A tryptophan is the most distinctive residue in this site: a broad, flat aromatic side chain on a helix, with alanines and an isoleucine for neighbors. It belongs to the target, a nitrogen-fixing NifU domain protein from Pseudomonadota. NifU proteins are best known as scaffolds on which iron-sulfur clusters are assembled. The binder was a nanobody, a single antibody domain that reaches its target mainly through three loops, CDR1, CDR2 and CDR3. Every structure and every outcome described here was computed by a model; none was measured in a laboratory.

Target sequence: MPGCELRADMFNEIIVKNFSDPAFASELDEATASIEIGNPVCGDRIRVQLDVTDGLIKRARYQAWGCATSLATGNVFCACIDGKPLSVVLDTSNDDIETMLGELEPSQHHCLEMLRALFQWLKQIHAPAK

Starting nanobody sequence: QVQLQESGGGLVQAGGSLRLTCALSERLRSAAALGWFRQPPGKEREFVASLNPVDGSTHYTDSVKGRFTISRDNAENTLYLQMNSLKTEDTAVYYCAANFRVFLGGGEEFDYWGQGTQVTVSS

This is the structural model for those sequences.
């Protein structure tokens, strides 16, 4: 089978949009929560920084190092949670998470693993109000 | 800002149990890796156990498997090490540790450390 005959191994529309116009790709100077998740096999990394005050995610920003899918993944995550109450984003179902990046090729599934880890991380930063 | 404080150490007889507690400052609620290390007398600090809150996994050094349990109480923001069936070889200063970086599938690195709590197991 010579060459690629379909868009099956190309980036889907969600990835293209979020890679090409990554509105949330920047540093956050005074983050109250931060995480960096890496995949040591491929070297991809996503760093997320949040400003969470009184249970509200006031700002979510990210940096990514790796392929276009990794850069898009950080942007999709931040777009989902930016400006929202933490309690609301914690209601995101596993099924919803699995579809947030669209249809992925097997070589892109590490980004879905990183996205799942980011949502699991949000559960940890859910703290009782003080 | 980022602080960890161990407690619960002491003198215990071989075969006994002890639970160490690590109070985590609020910034560490977002920690990506948590762990326990120990420094036996005259030796270098060594890994004991880790908890990766991001993927839920735990890891233990072989000498403590089946005897020690690492766990976390999210409501109290506290990390625990339950130590059962203690041996004299478990005598050490125990440190809790944390980091905000994690690699999926392992390879945790720890940049933040507590001051340590002494555990002495007598025969």
């Amino acid at each position: 089978m010579p060459g690629c005959e379909l868009r099956a191994d190309m980036f889907n529309e969600i990835i293209v949009k979020n890679f090409s116009d990554p509105a949330f790709a920047s540093e956050l100077d005074e983050a109250t929560a931060s995480i960096e998740i890496g995949n040591p096999v491929c070297g991809d990394r996503i760093r997320v920084q949040l400003d969470v005050t009184d249970g509200l995610i006031k700002r979510a920003r990210y940096q990514a190092w790796g392929c276009a899918t990794s850069l898009a993944t950080g942007n999709v995550f931040c777009a989902c949670i930016d400006g929202k109450p933490l309690s609301v984003v914690l209601d995101t179902s596993n099924d919803d998470i699995e579809t947030m990046l669209g249809e992925l090729e097997p070589s892109q599934h590490h980004c879905l693993e990183m996205l799942r880890a980011l949502f699991q991380w949000l559960k940890q930063i859910h703290a009782p109000a003080k | 800002q980022v602080q960890l404080q161990e407690s619960g150490g002491g003198l215990v007889q071989a075969g006994g149990s002890l639970r160490l507690t690590c109070a985590l400052s609020e910034r560490l609620r977002s920690a990506a890796a948590l762990g326990w290390f120990r420094q036996p007398p005259g030796k270098e600090r060594e890994f004991v156990a880790s908890l990766n809150p991001v993927d839920g996994s735990t890891h233990y050094t072989d000498s403590v498997k089946g005897r020690f349990t690492i766990s976390r109480d999210n409501a109290e923001n506290t990390l625990y090490l339950q130590m059962n069936s203690l041996k004299t070889e478990d005598t050490a200063v125990y440190y809790c540790a944390a980091n905000f970086r994690v690699f999926l599938g392992g390879g945790e690195e720890f940049d933040y450390w507590g001051q340590g709590t002494q555990v002495t197991v007598s025969s």

Residues were numbered sequentially along each chain as shown, not by an antibody scheme. The tryptophan was W121 of the target. Its helix also presented H110, E113, M114, A117, Q120, Q124 and I125. Beside it ran a target strand, T32 to N39, and a loop from A127 to K130 lay at the edge. The surface was therefore largely greasy, with acidic residues at E36 and E113.

In the starting model, the binder's CDR3 lay along the target strand. The backbones of F100, V102 and L104 hydrogen-bonded to those of E36 and G38, while the L104 side chain rested against I37, E113 and M114. In CDR2, V54 touched A117 and W121, and P53 touched Q124. In CDR1, S30 met A33, W121 and I125, and A32 sat against I35. This design was the first reference; each mutant was compared with the reference of its moment and replaced it only if it was predicted to be better.

The first mutant carried one CDR3 swap, F100N, and its predicted binding was weaker, so the reference stayed. F100 had been tied to the target through a backbone hydrogen bond with E36. With asparagine there, the model no longer settled on a trustworthy arrangement. Asparagine has a backbone too, so the listed contact alone does not explain the loss; the missing aromatic ring may have mattered.

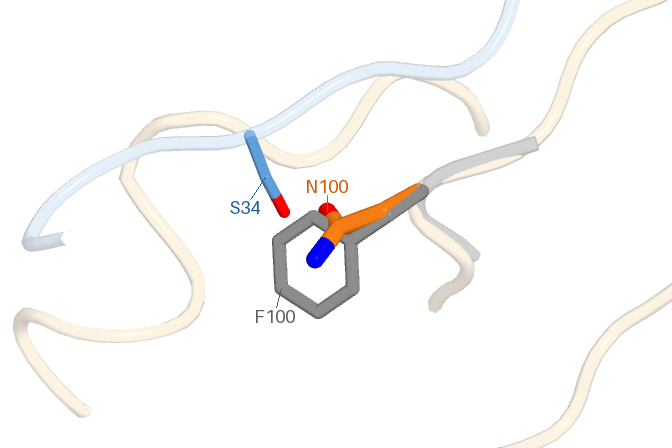
Close-up of the F100N swap with target residue S34; the old side chain is gray, the new one orange and the target blue. These views use one predicted model apiece and draw its polar contacts as dashes; the text follows the consensus of the predictions, so the two can differ.

Next came L104F, also in CDR3. Predicted affinity fell, and the reference was kept. The leucine had nestled against I37, E113 and M114 of the target, with a backbone hydrogen bond to G38. No dependable pose was found for the phenylalanine, perhaps because the ring was too large for the space leucine had filled.

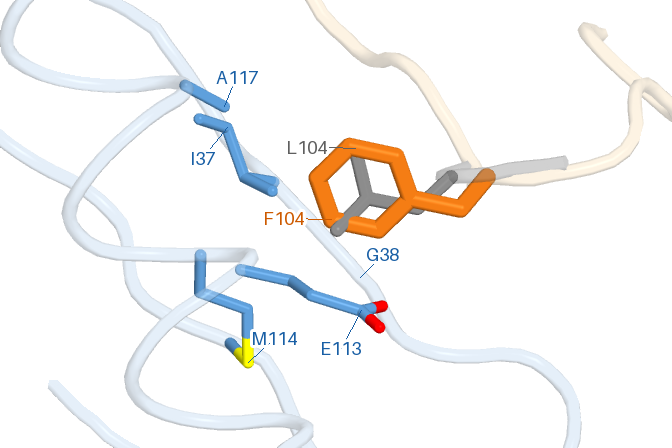
Close-up of the L104F swap with target residues I37, G38, E113, M114 and A117.

The following mutant paired two swaps in CDR1, E26K and R27L. It was less likely to bind, by the model, and was not carried forward. E26 had made no steady contact, and R27 had only grazed the target stretch from A31 to S34. Neither new side chain could be placed with confidence. One swap reversed a charge and the other removed one, which may have upset the local balance, but the pair could not be separated.

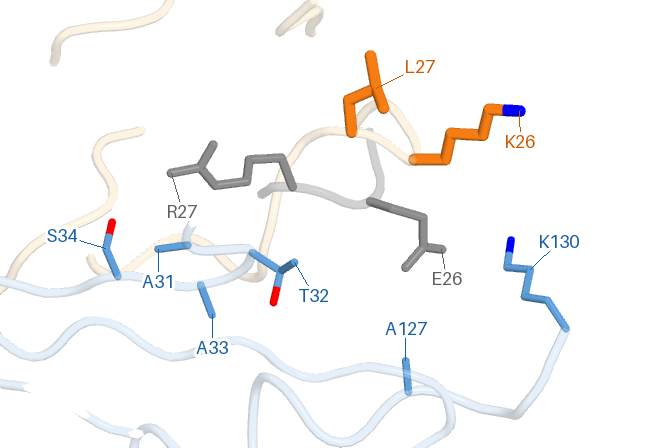
Close-up of the E26K and R27L swaps, laid onto the earlier design's pose, with target residues A31, T32, A33, S34, A127 and K130.

F103M and L104F were then combined in CDR3. Predicted binding was reduced, and the reference stood. F103 had covered G38 and P40 of the target, and L104 had held its place by the helix; both contacts became uncertain. L104F had already lowered the prediction alone, so it probably contributed here, while the effect of F103M remained unknown.

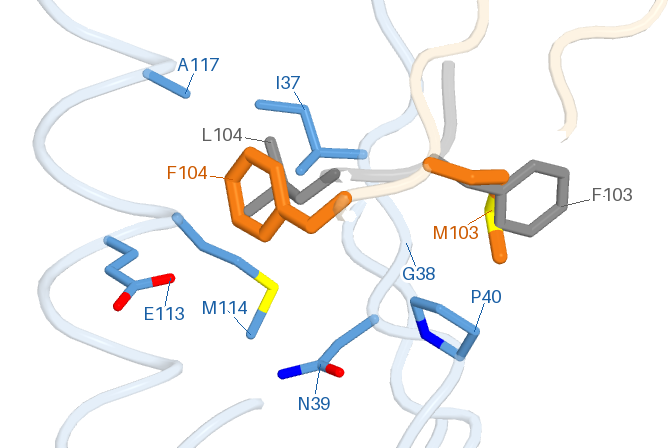
Close-up of the F103M and L104F swaps with target residues I37, G38, N39, P40, E113, M114 and A117.

In CDR2, D55F was tested alone. Predicted binding was much stronger, and this mutant became the new reference. D55 had made no steady contact, whereas F55 lay against A117 on the target helix. Elsewhere, L104 gained N39 and R29 gave up A127. The likely reason is simple: a charged side chain gave way to a large hydrophobic one beside a greasy surface.

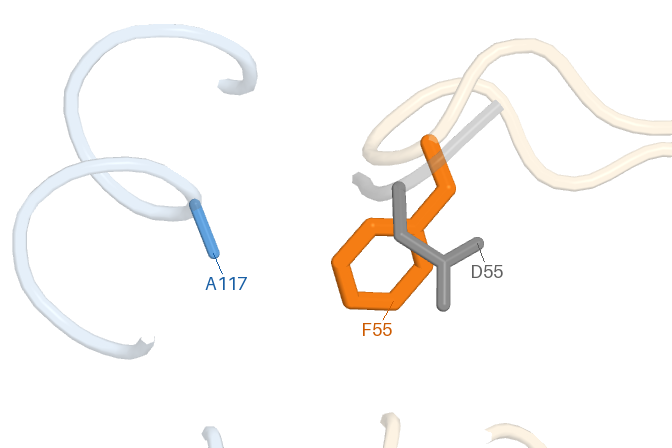
Close-up of the D55F swap with target residue A117.

The next mutant joined F55L in CDR2 to V102A in CDR3. Predicted affinity fell by a large margin, and the reference was retained. L55 only skimmed A117, where F55 had sat firmly. A102 kept both backbone hydrogen bonds, to E36 and G38. V54 gained I35, but L104 lost I37. Both swaps shortened a hydrophobic side chain, which plausibly cost greasy contact, though the share owed to each was not resolved.

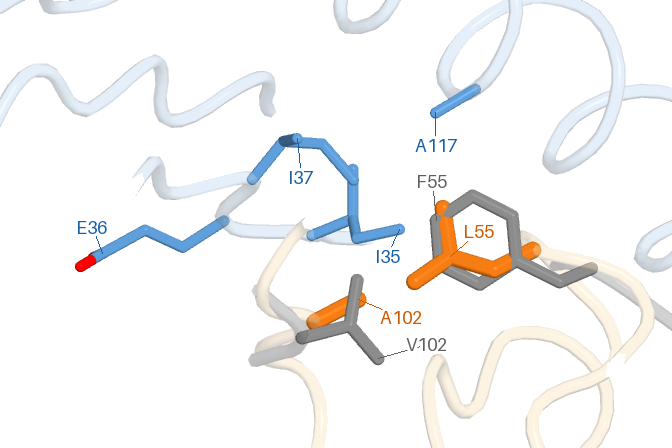
Close-up of the F55L and V102A swaps with target residues I35, E36, I37 and A117.

F103Y came next, a single swap in CDR3. Predicted binding was essentially unchanged, and the reference was left as it was. Y103 covered G38 and P40 just as F103 had, and R29 touched A127 again. Tyrosine keeps the aromatic ring and adds a hydroxyl, so near-equivalence was reasonable.

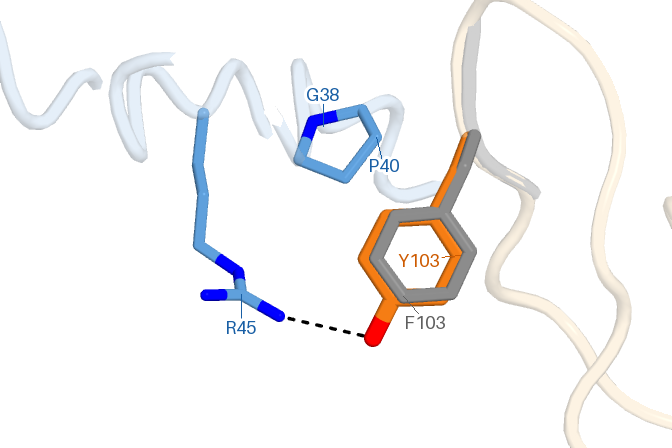
Close-up of the F103Y swap with target residues G38, P40 and R45.

Another CDR3 pair followed, F100M with V102Y. The mutant was far less likely to bind, by the model, and was set aside. Together, the two reference residues had supplied backbone hydrogen bonds to E36 and G38. Neither replacement had a reliable position. One swap removed an aromatic ring and the other added one, so the side-chain sizes along this strand may have been wrong, with no way to divide the blame.

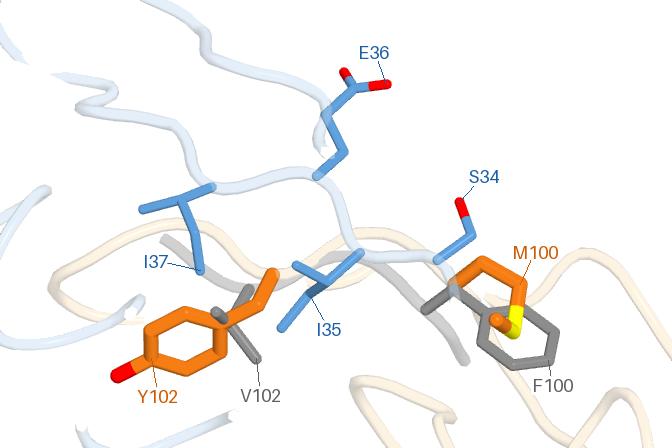
Close-up of the F100M and V102Y swaps with target residues S34, I35, E36 and I37.

The same two positions were changed again, this time as F100L with V102A. Predicted binding was much weaker, and the reference did not change. Again the pose became untrustworthy where the backbone pairing with E36 and G38 had been. Both side chains had become smaller while staying hydrophobic, which suggests that greasiness alone was not enough here. Once more, neither swap was isolated.

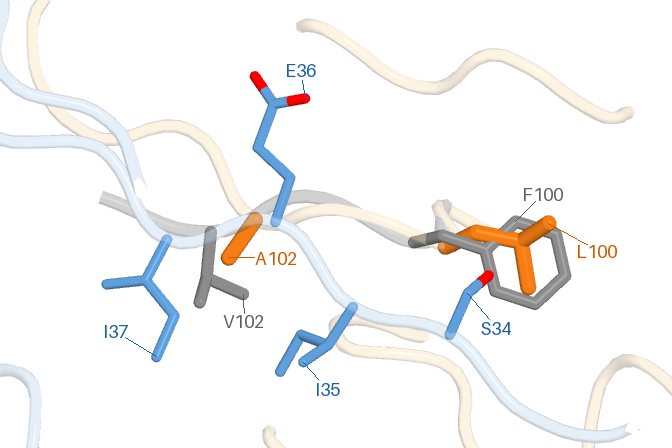
Close-up of the F100L and V102A swaps, laid onto the earlier design's pose, with target residues S34, I35, E36 and I37.

In CDR1, R29M and A32M were introduced together. Predicted affinity dropped sharply, and the reference was kept. R29 had lightly brushed Q124, I125, A127 and P128, while the small A32 had fitted against I35. No confident placement survived for either methionine. The extra length at position 32 may have crowded the strand, but the lost charge at position 29 could equally have contributed.

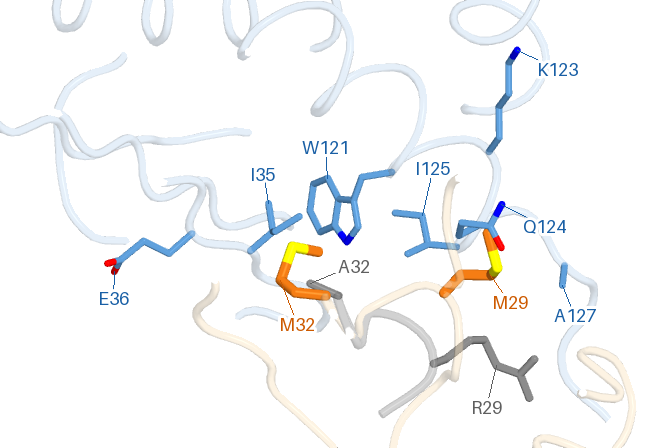
Close-up of the R29M and A32M swaps, laid onto the earlier design's pose, with target residues I35, E36, W121, K123, Q124, I125 and A127.

Two CDR2 swaps, P53Y and G56P, made up the next mutant. Predicted binding was improved, and this mutant became the reference. Y53 kept the contact with Q124 that P53 had made, and P56 touched Q120, where G56 had made no steady contact. L104 lost I37 in exchange. Larger side chains along the helix probably gave more surface to bury, but the gain belonged to the pair, not to either swap alone.

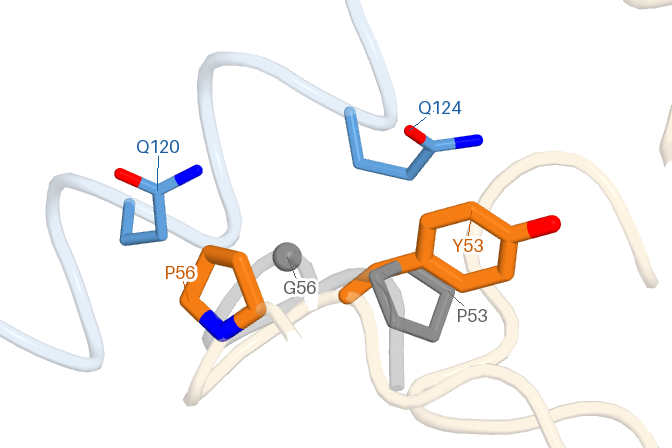
Close-up of the P53Y and G56P swaps with target residues Q120 and Q124.

F103Y was then tried on this new background. Predicted affinity was again about the same, and the reference stayed in place. Y103 rested on G38 and P40 exactly as F103 did. The added hydroxyl found no new steady partner, which fits the flat result.

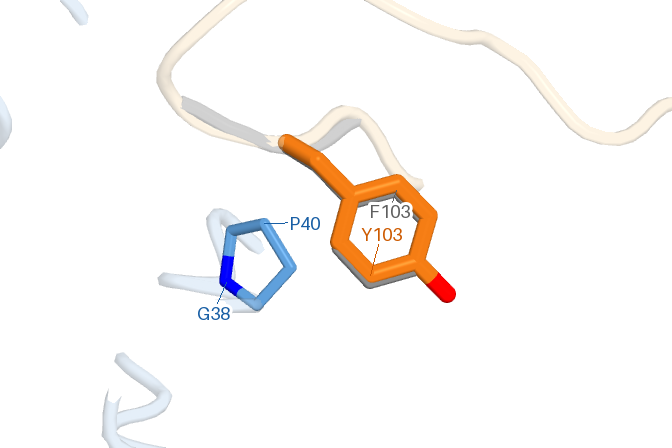
Close-up of the F103Y swap with target residues G38 and P40.

A31I in CDR1 and V54A in CDR2 were tested together. The mutant was less likely to bind, by the model, and the reference was held. I31 traded a faint touch on Q124 for a faint touch on S34. V54 had reached I35, A117 and W121; A54 kept only A117. Contacts nearby also went: R27 lost A33 and its hydrogen bond to S34, and S30 lost its backbone hydrogen bond to W121. The smaller residue at position 54 probably left greasy surface uncovered, although A31I may have shared in the damage.

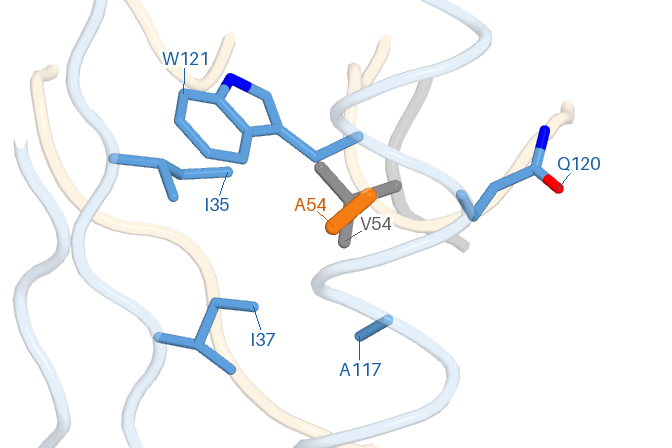
Close-up of the V54A swap with target residues I35, I37, A117, Q120 and W121.

R27K was a single CDR1 swap. Predicted binding was practically unchanged, and the reference was not replaced. R27 had lain against T32 and A33 and hydrogen-bonded to S34. K27 instead used its side chain to hydrogen-bond to the backbone of A31. Both residues are long and positively charged, which may be why one could stand in for the other.

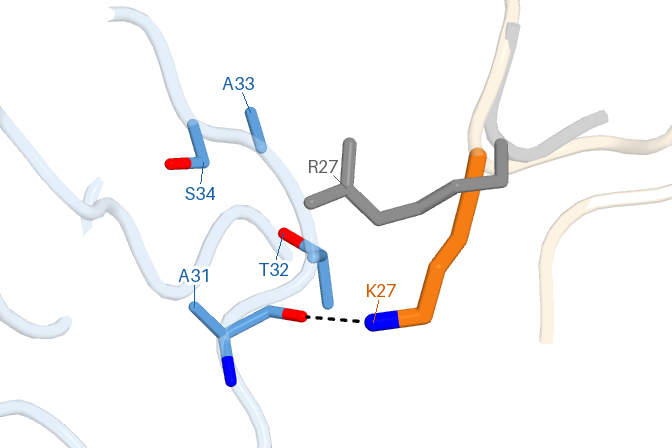
Close-up of the R27K swap with target residues A31, T32, A33 and S34.

Y53R in CDR2 and F103V in CDR3 formed the next pair. Predicted binding was weaker, and the reference remained. The contacts gave little warning: R53 still touched Q124 and added a hydrogen bond to its backbone, and V103 still met G38 and P40. Each swap did remove an aromatic ring, a possible cause, but the two effects could not be told apart.

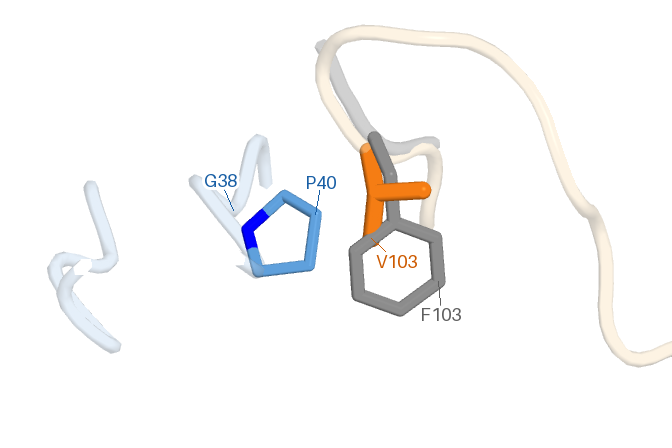
Close-up of the F103V swap with target residues G38 and P40.

N99S, at the start of the CDR3 stretch that met the target, was tested alone. Predicted affinity rose, and the mutant became the reference. Neither N99 nor S99 made a steady contact with the target, and no other contact was seen to change. The contacts therefore do not explain the gain.

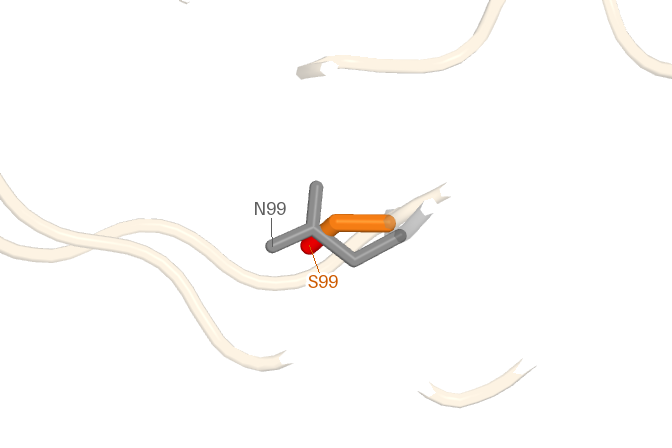
Close-up of the N99S swap, with no target residue close enough to be drawn.

R27K was repeated on the updated reference. Predicted binding again stayed level, and the reference kept its arginine. The exchange was the same as before: contacts with T32, A33 and S34 gave way to a side-chain hydrogen bond to the backbone of A31. Keeping the positive charge seemed to be enough.

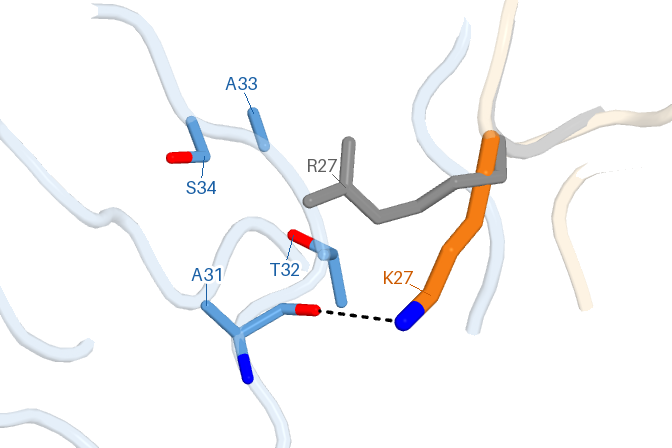
Close-up of the R27K swap with target residues A31, T32, A33 and S34.

V54Y placed a tyrosine in the middle of CDR2. Predicted binding was far weaker, and the reference stood. V54 had been in contact with I35, A117 and W121 at once. Y54 had no credible pose, most likely because so large a side chain did not fit where the compact valine had.

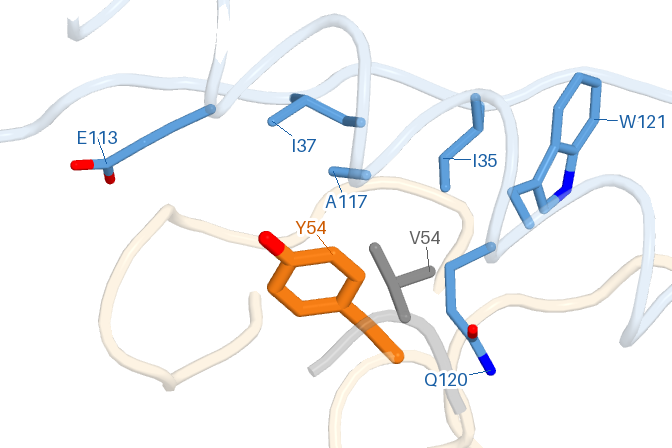
Close-up of the V54Y swap with target residues I35, I37, E113, A117, Q120 and W121.

The best design overall was thus the N99S mutant, which also carried D55F, P53Y and G56P. Its predicted binding was much stronger than that of the starting nanobody, and its modelled interface was confident.

Final nanobody sequence: QVQLQESGGGLVQAGGSLRLTCALSERLRSAAALGWFRQPPGKEREFVASLNYVFPSTHYTDSVKGRFTISRDNAENTLYLQMNSLKTEDTAVYYCAASFRVFLGGGEEFDYWGQGTQVTVSS

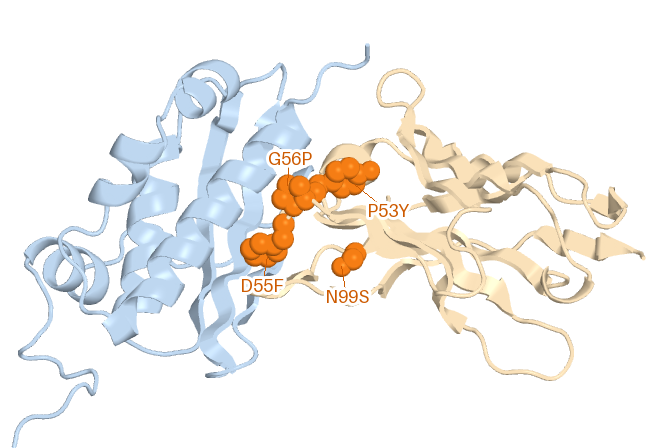
The whole final complex, with the target in pale blue, the binder in pale orange, and the side chains that differ from the start shown as orange spheres.

What did this target want from a binder? The predictions favored a greasy CDR2 laid over the helix around A117 and W121. At position 55 a large aromatic was the clearest success, gained in a single swap from aspartate; leucine looked poorer, though it was tested only alongside V102A. Position 54 favored a mid-sized hydrophobic: tyrosine alone was strongly disfavored, and alanine did worse in a pair. Tyrosine at 53 and proline at 56 were favored together, against Q124 and Q120.

In CDR3, the predictions favored keeping the backbone pairing with E36 and G38. Phenylalanine was the best residue tried at 100, and leucine at 104, where a phenylalanine was disfavored even alone. Valine at 102 was never bettered, but its rivals were tested only in pairs. Position 103 accepted phenylalanine or tyrosine equally; methionine and valine appeared only in weaker pairs. Serine at 99 was favored for reasons the contacts did not show.

In CDR1, a long, positively charged residue suited position 27, whether arginine or lysine. The predictions gave no support for methionines at 29 and 32 together, and the small A32 facing I35 was best left alone. The things to avoid were a charge at 55, excess bulk at 54 or 104, and changes that put the CDR3 strand pairing at risk.